The target was Cullin-associated NEDD8-dissociated protein 1 from Mesangiospermae.

Target sequence: MSLPDHYDVKMPCHLILSKLADKCPSAVLAVLDSLVDPLQKTINFKPKQDAVKQEVDRNEDMIRSALRAIASLNRISGGDCSHKFKNLMTEISRSPALSEKYYSIRNE

Starting minibinder sequence: SNKEIVEIVLAAMKGDPPDKGVFIKVIEIFKNNPELSDLSKPFKYIWAIIYIENNFSSEEAKELKKKLKGMSDEELEEFLKSLN

Here is the predicted structure of the unmutated complex.
Amino acid sequence: MSLPDHYDVKMPCHLILSKLADKCPSAVLAVLDSLVDPLQKTINFKPKQDAVKQEVDRNEDMIRSALRAIASLNRISGGDCSHKFKNLMTEISRSPALSEKYYSIRNE
Amino acid sequence: SNKEIVEIVLAAMKGDPPDKGVFIKVIEIFKNNPELSDLSKPFKYIWAIIYIENNFSSEEAKELKKKLKGMSDEELEEFLKSLN
């Protein structure tokens, strides 16, 4: 189900993950493959067609927080990251909407 | 260990977080590592949200989550202790 469950837990998780990538990169990289699926699910989640503006805005914030975590993961992974994570990065680059958000976050 | 912290975050992201005993252990790790201490509050917040969603109706959980957002790190710790 949608925003209250995912937003309230995932946003803090993405924040923690971003900070852990900086402070404990080896621990994060050890499970990088396992992080891909939940991050991929989050950036591809679409609100229902009848979602109100607040739900749409919350989902946008959730996607941006996931992309911030992904940017931190990409920074610490270097060129020798897992095949699964590389596929996630390729998926982002192929989506104009995700790519625009991702580059905006990286330039902050 | 740092791996334990990452695995708790991963489980929470999947919607299947571990029990409170594991959260308590990780919060102690944050207290003993000053560079990680700013993670204590968001981690307590995750634990509180999971507990509320598992133990209260949707309507009650919504009201309690609003209360949590205004809490300090110390208030969150007291709230979590009261759940024992």
């Amino acid at each position: 189900m949608s925003l209250p469950d995912h937003y309230d837990v995932k946003m803090p998780c993405h924040l923690i993950l971003s900070k852990l990538a900086d402070k404990c990169p080896s621990a994060v990289l050890a499970v990088l493959d396992s992080l891909v699926d939940p991050l991929q699910k989050t950036i591809n989640f679409k609100p229902k067609q009848d979602a109100v503006k607040q739900e749409v805005d919350r989902n946008e914030d959730m996607i941006r927080s996931a992309l911030r975590a992904i940017a931190s993961l990409n920074r610490i992974s270097g060129g020798d990251c897992s095949h699964k994570f590389k596929n996630l990065m390729t998926e982002i680059s192929r989506s104009p909407a995700l790519s625009e958000k991702y580059y905006s976050i990286r330039n902050e | 260990s740092n791996k334990e912290i990452v695995e708790i975050v991963l489980a929470a992201m999947k919607g299947d977080p571990p029990d409170k005993g594991v959260f308590i252990k990780v919060i102690e790790i944050f207290k003993n590592n000053p560079e990680l201490s700013d993670l204590s509050k968001p981690f307590k917040y995750i634990w509180a949200i999971i507990y509320i969603e598992n133990n209260f109706s949707s309507e009650e959980a919504k009201e309690l989550k609003k209360k949590l957002k205004g809490m300090s790190d110390e208030e969150l710790e007291e709230f979590l202790k009261s759940l024992n």

All structures and mutation effects described here were computed predictions, not measurements.

## Candidate 1: Asp38 to Glu

With Asp38 changed to Glu, the binder was predicted to bind less strongly. Asp38, in binder helix 3, had formed a salt bridge with target Lys19. The longer Glu paired with target Lys23 instead, while the binder's Glu35 lost its backbone hydrogen bond to that lysine and packing against target Ile16 thinned. Charge alone was apparently not enough. The starting design remained the template, the best design so far and the basis for the next mutation.

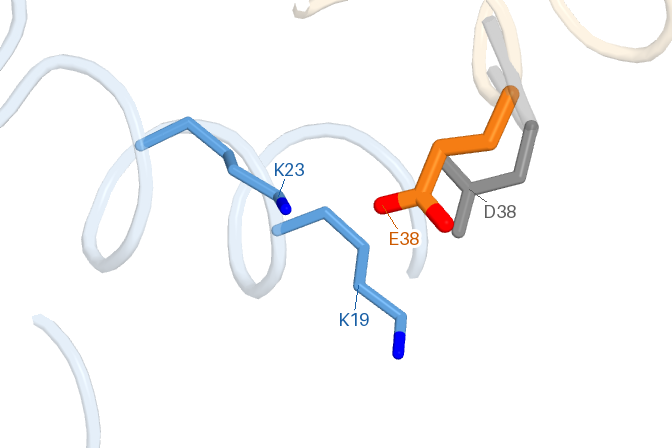
Asp38 to Glu near target Lys19 and Lys23, with the old side chain gray, the new one orange and target residues blue. The close-ups each come from a single predicted structure, whose polar contacts are dashed; the discussion ignores those that don't recur across predictions.

## Candidate 2: Leu39 to Arg

The bottom line on Leu39 to Arg was essentially unaffected predicted binding. Leu39, in helix 3, had rested against target Ile16, Lys19 and Leu20, whereas Arg found no lasting partner. The binder shifted its pose and made new contacts with target Lys10, His14 and Leu35, which may have offset the loss. The mutation was not kept.

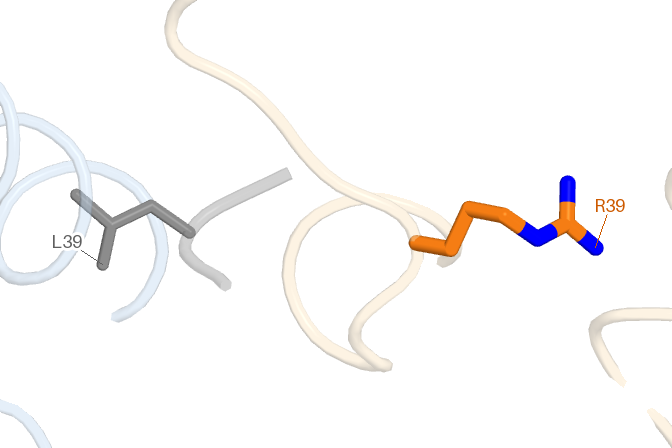
Leu39 to Arg, with the old binder laid onto the new pose and no target residue near enough to draw.

## Candidate 3: Met13 to Tyr

For Met13 to Tyr, modelled affinity improved over the template. Met13, in helix 1, had lain against target Cys13, Leu17, Pro38 and Leu39. Tyr gave up Leu17 but kept the others, reached target Lys10 and His14, and hydrogen-bonded to target His14 and Thr42. An aromatic ring tipped with a hydroxyl plausibly suited this mixed hydrophobic and polar site. Tyr13 was carried forward.

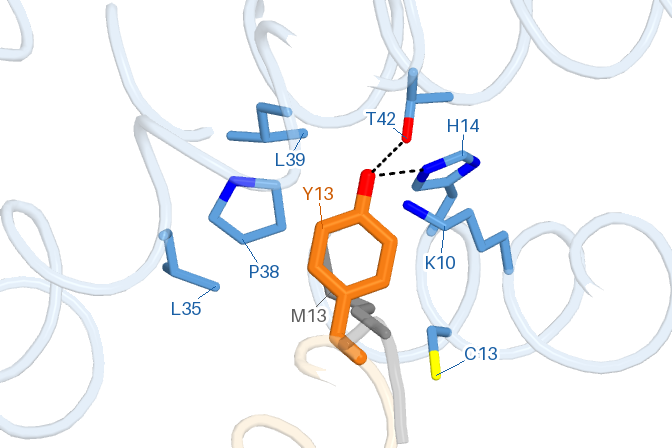
Met13 to Tyr among target Lys10, Cys13, His14, Pro38, Leu39 and Thr42.

## Candidate 4: Ile50 to Leu and Glu53 to Lys

The mutant carrying Ile50 to Leu and Glu53 to Lys showed enhanced binding in the prediction. In helix 3, Glu53 had sat near the similarly negative target Asp8. Lys turned that likely repulsion into a salt bridge and also hydrogen-bonded to the backbone of target Asp5. Leu50, like Ile before it, touched target Val9. This candidate alone could not divide the credit, and both mutations entered the template.

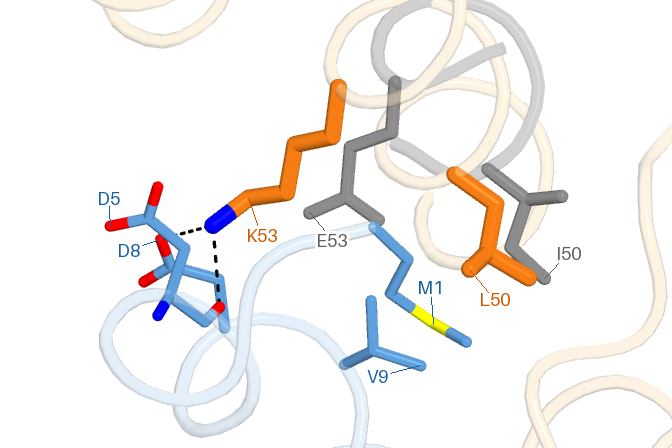
Glu53 to Lys and Ile50 to Leu beside target Met1, Asp5, Asp8 and Val9.

## Candidate 5: Asn2 to Lys

Once Asn2 was mutated to Lys, the binder was expected to bind more strongly. Asn2, at the start of helix 1, had leaned on target Cys24, while Lys only grazed target Cys24 and Ala27. These contacts did not explain the gain. Lys2 joined the template.

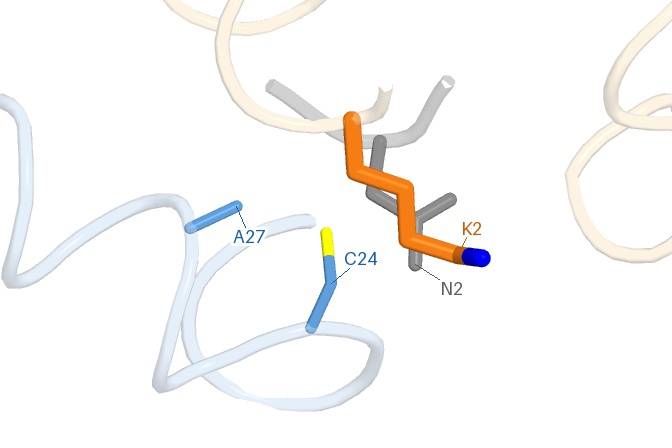
Asn2 to Lys near target Cys24 and Ala27.

## Candidate 6: Lys65 to Ile

The verdict on Lys65 to Ile was little change in computed binding. Lys65, in helix 4, had formed a salt bridge with target Asp8, which Ile scarcely reached. That bridge seemed dispensable, perhaps because the binder's Lys53 already paired with the same aspartate. The template kept Lys65.

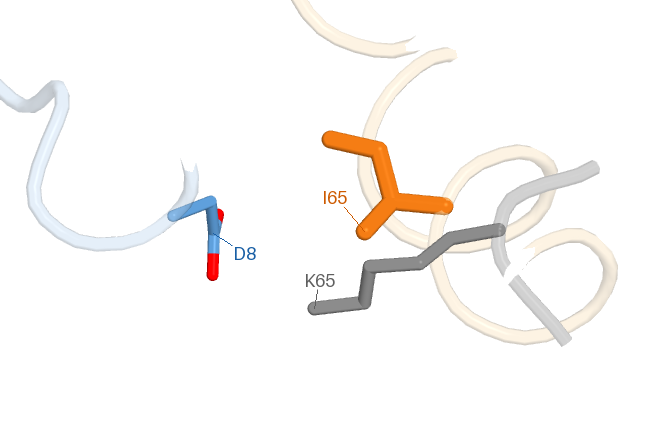
Lys65 to Ile beside target Asp8.

## Candidate 7: Ile5 to Leu and Leu50 to Met

With Ile5 to Leu and Leu50 to Met, predicted affinity declined steeply from the template. Ile5, in helix 1, had packed against target Leu20, but Leu held no consistent contact. Met50 still met target Val9. The lost helix 1 packing was a plausible cause, since even isomers fill space differently, but neither mutation was tested alone. Both were dropped.

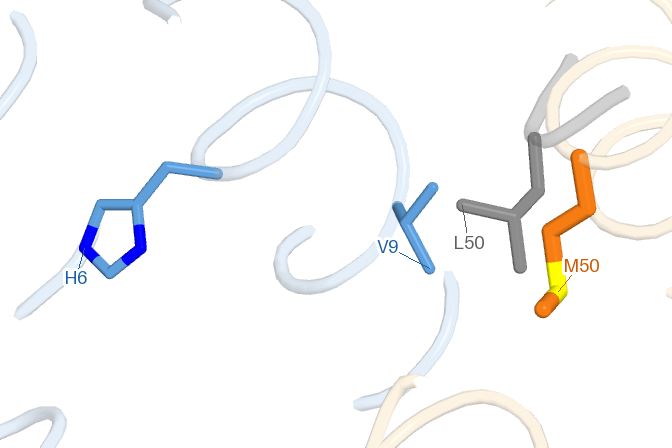
Leu50 to Met near target His6 and Val9.

## Candidate 8: Glu7 to Arg

In the Glu7 to Arg mutant, modelled binding was diminished. Both side chains reached target Val31 from helix 1, although the binder's Lys3 moved from that valine to target Ala27. Reversing the charge may have disturbed this nearby lysine, but the direct contact offered no explanation. Glu7 stayed.

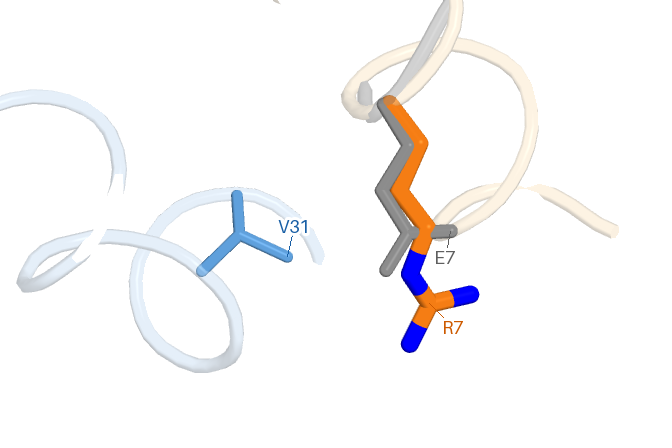
Glu7 to Arg beside target Val31.

## Candidate 9: Pro42 to Gly and Lys65 to Gly

Given Pro42 to Gly and Lys65 to Gly, the binder was predicted to bind about as strongly as before. Without side chains, position 42 in helix 3 nearly lost target Ile16, and position 65 lost its salt bridge to target Asp8. New contacts from other binder residues to target Leu3 and Pro4 may have compensated. The template was unchanged.

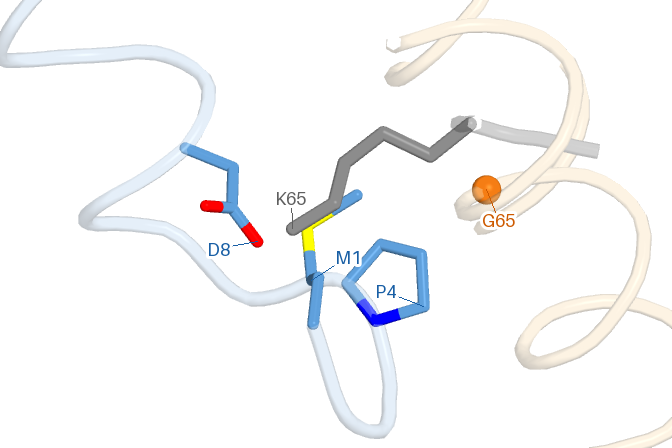
Lys65 to Gly near target Met1, Pro4 and Asp8.

## Candidate 10: Lys14 to Gln and Asp38 to Glu

The upshot of Lys14 to Gln with Asp38 to Glu was poorer predicted binding. Gln14, in helix 1, preserved the contact with target Pro38. Asp38 in this template paired with target Lys23, and Glu switched to target Lys19, the reverse of candidate 1. Glu thus accompanied a decline with either partner, hinting that its extra length mattered, though Gln14 could have contributed. Neither was kept.

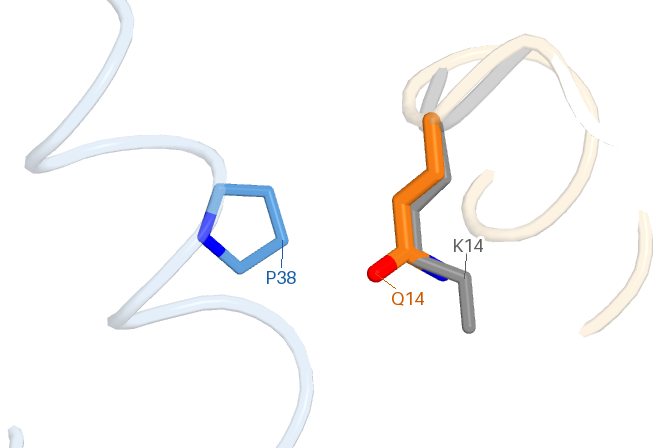
Lys14 to Gln beside target Pro38.

## Candidate 11: Tyr13 to Lys

For Tyr13 to Lys, computed affinity fell far below that of the template. Lys retained much of the packing and still hydrogen-bonded to target His14 and Thr42, but it placed a positive charge near target Lys10. Repulsion and the loss of the rigid ring probably outweighed the preserved bonds. Tyr13 remained.

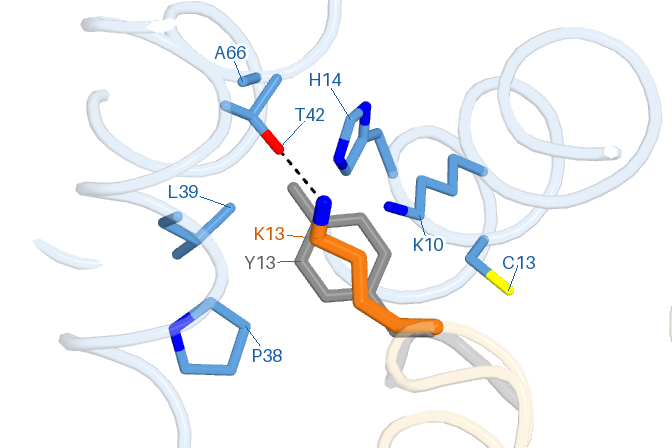
Tyr13 to Lys among target Lys10, Cys13, His14, Pro38, Leu39 and Thr42.

## Candidate 12: Lys14 to His and Leu50 to Tyr

The mutant combining Lys14 to His and Leu50 to Tyr had greatly diminished predicted binding. His14 kept the contact with target Pro38 and added a hydrogen bond to the backbone of target Ser34, while Tyr50 stayed on target Val9. Other contacts came and went without clearly explaining the drop. Tyr may have been too bulky, or Lys14 may have been missed. Both mutations were discarded.

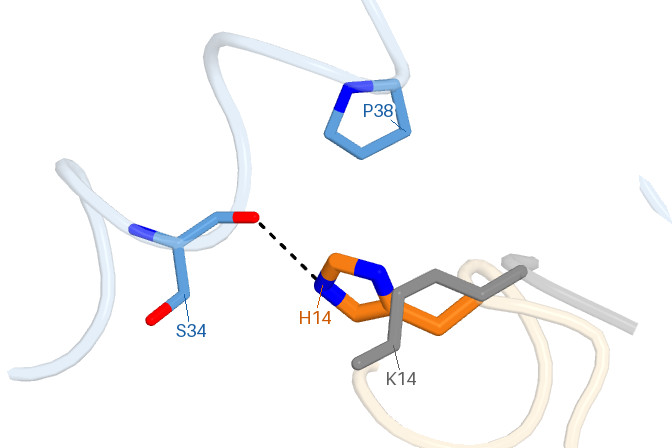
Lys14 to His near target Ser34 and Pro38.

## Candidate 13: Ile49 to Ser

With Ile49 changed to Ser, the binder was expected to bind much less strongly. Ile49, in helix 3, had covered target Val9, which the small, polar Ser hardly reached. The binder's Lys3 and Lys65 also lost packing against target Val31 and Asp8, respectively. Hydrophobic cover over target Val9 therefore appeared important, and Ile49 stayed.

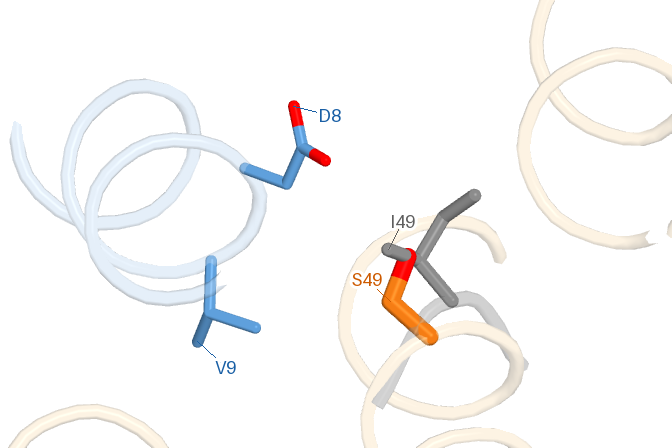
Ile49 to Ser beside target Asp8 and Val9.

## Candidate 14: Lys14 to Glu

The bottom line on Lys14 to Glu was poorer modelled binding. Glu touched target Pro38 as Lys had, so the contacts left the decline unexplained. Every candidate that replaced Lys14 had fared worse, but only this one isolated the position. Lys14 was retained.

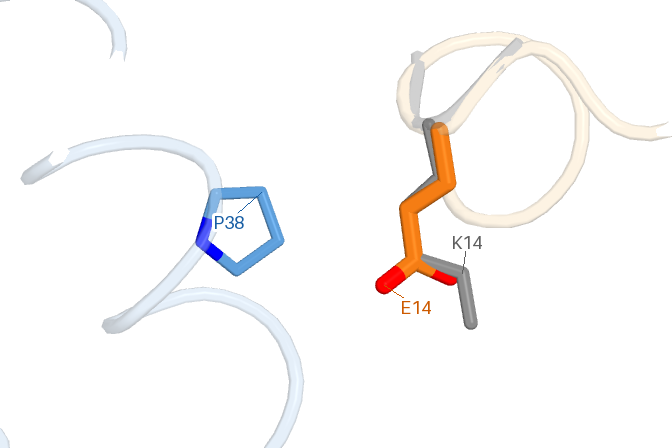
Lys14 to Glu beside target Pro38.

## Candidate 15: Tyr13 to Met and Ile49 to Val

Tyr13 to Met together with Ile49 to Val brought a decline in predicted affinity. Met regained target Leu17 but gave up target Lys10 and the hydrogen bonds to target His14 and Thr42. The smaller Val49 still touched target Val9. The result fitted the advantage of Tyr in candidate 3, although Val49 may have shared the blame. The template stood.

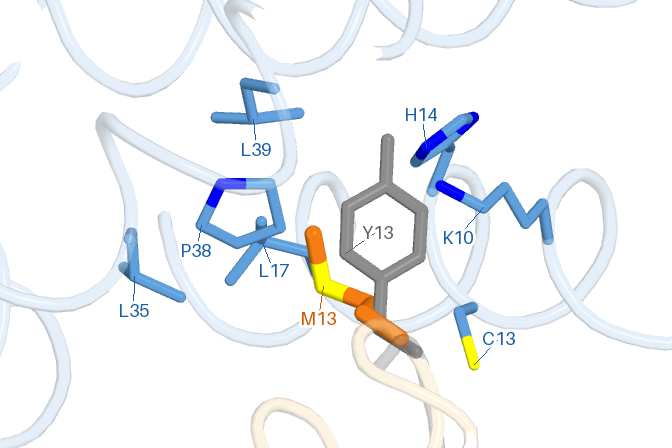
Tyr13 to Met among target Lys10, Cys13, His14, Leu17, Pro38 and Leu39.

## Candidate 16: Leu50 to Ile

The Leu50 to Ile mutant showed diminished computed binding. Either isomer contacted target Val9, so the difference may have lain in finer fit or in leucine's greater tendency to form helices. Because it undid half of candidate 4, this mutation indicated that Leu50 helped in its own right, while leaving the share of Lys53 unknown. Leu50 stayed.

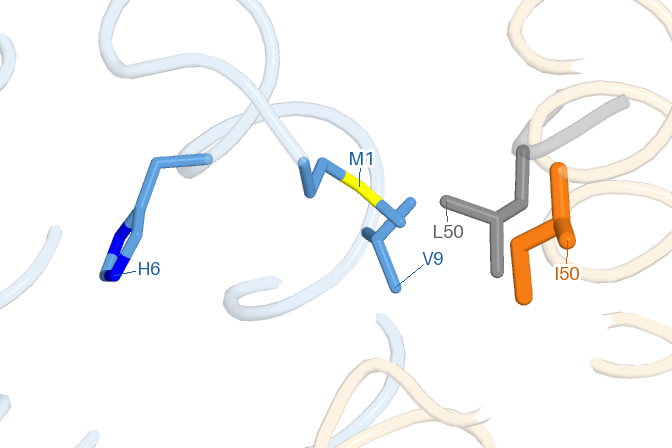
Leu50 to Ile near target Met1, His6 and Val9.

## Candidate 17: Asp38 to Ser

When Asp38 was mutated to Ser, the binder was predicted to hold the target less strongly. The salt bridge to target Lys23 gave way to a glancing contact. Together with the Glu variants, this suggested that the site favored both a negative charge and a short side chain. Asp38 was kept.

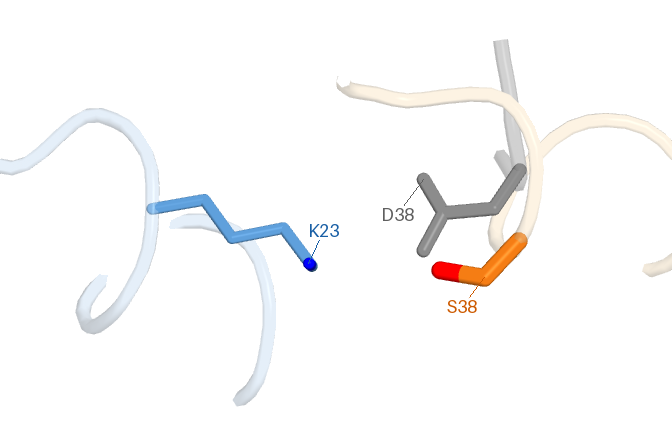
Asp38 to Ser beside target Lys23.

## Candidate 18: Val6 to Leu and Lys65 to Gln

The verdict on Val6 to Leu with Lys65 to Gln was poorer expected binding. In helix 1, Leu6 kept valine's contacts with target Ala27, Val28 and Val31 and added target Leu20. Gln65 touched target Asp8 without a salt bridge. Since other replacements of Lys65 had been tolerated, crowding by Leu6 was the likelier cause, though it was not isolated. Neither mutation was adopted.

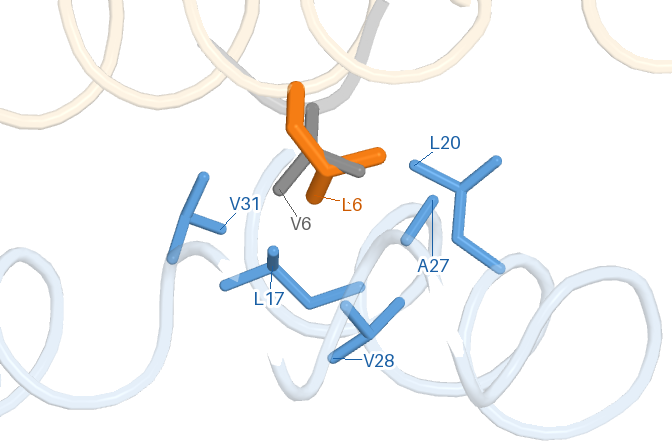
Val6 to Leu among target Leu17, Leu20, Ala27, Val28 and Val31.

## Candidate 19: Leu10 to Val

For Leu10 to Val, modelled affinity dropped sharply from the template. Leu10, in helix 1, had lain against target Ser34 and Leu35. The shorter Val kept Leu35 but traded Ser34 for target Val31, and the binder's Lys3 and Lys14 lost their contacts with target Val31 and Pro38. Leucine's reach probably helped seat the whole helix, and Leu10 remained.

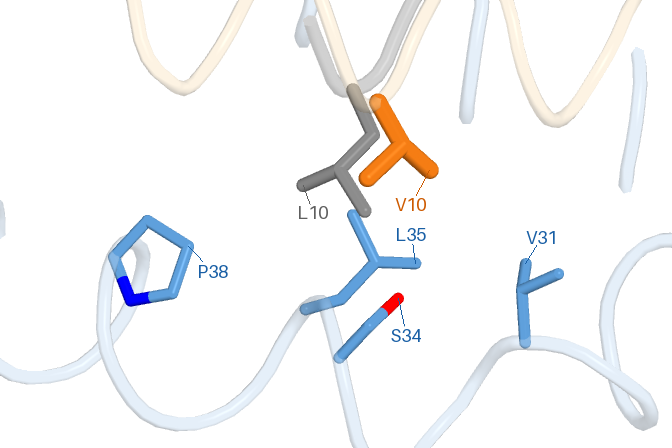
Leu10 to Val among target Val31, Ser34, Leu35 and Pro38.

## The final design and what the predictions favored

The best design was candidate 5, which carried Asn2 to Lys, Met13 to Tyr, Ile50 to Leu and Glu53 to Lys. It was predicted to bind far better than the starting design, with a confidently modelled interface.

Final sequence: SKKEIVEIVLAAYKGDPPDKGVFIKVIEIFKNNPELSDLSKPFKYIWAILYIKNNFSSEEAKELKKKLKGMSDEELEEFLKSLN

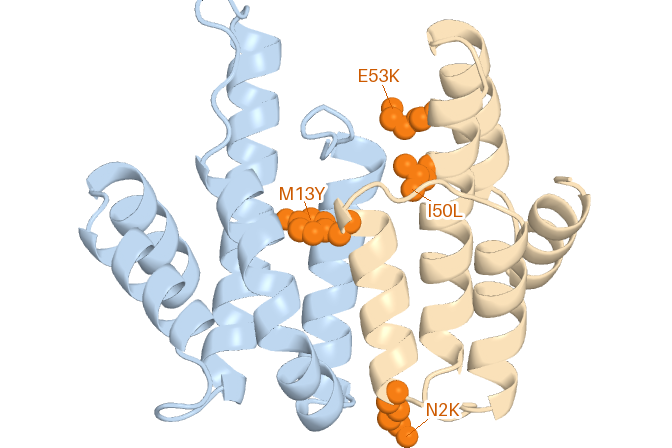
The final complex, with the target pale blue, the binder pale orange and side chains that differ from the start as orange spheres.

The predictions favored a closely fitted hydrophobic face on binder helices 1 and 3. In helix 1, Ile5, Val6, Val9 and Leu10 supplied the packing, and position 13 did best with Tyr, which combined a ring with hydrogen bonds to target His14 and Thr42. In helix 3, Ile49 and Leu50 covered target Val9, while the untested Phe43 and Ile46 lay against target Ile16.

Around that face, the favored residues were a short, acidic Asp38 near target Lys19 and Lys23, and Lys53 opposite target Asp8, although the latter was never tested alone. Lys2, Glu7 and Lys14 were also preferred, for unclear reasons. Binder positions 39, 42 and 65 tolerated some substitution.

The changes to avoid were a positive charge at position 13, a small polar residue at 49, a shorter side chain at 10, and Glu or Ser at 38. Even conservative swaps on the hydrophobic face could lower predicted affinity, so side-chain shape appeared to matter alongside chemical class.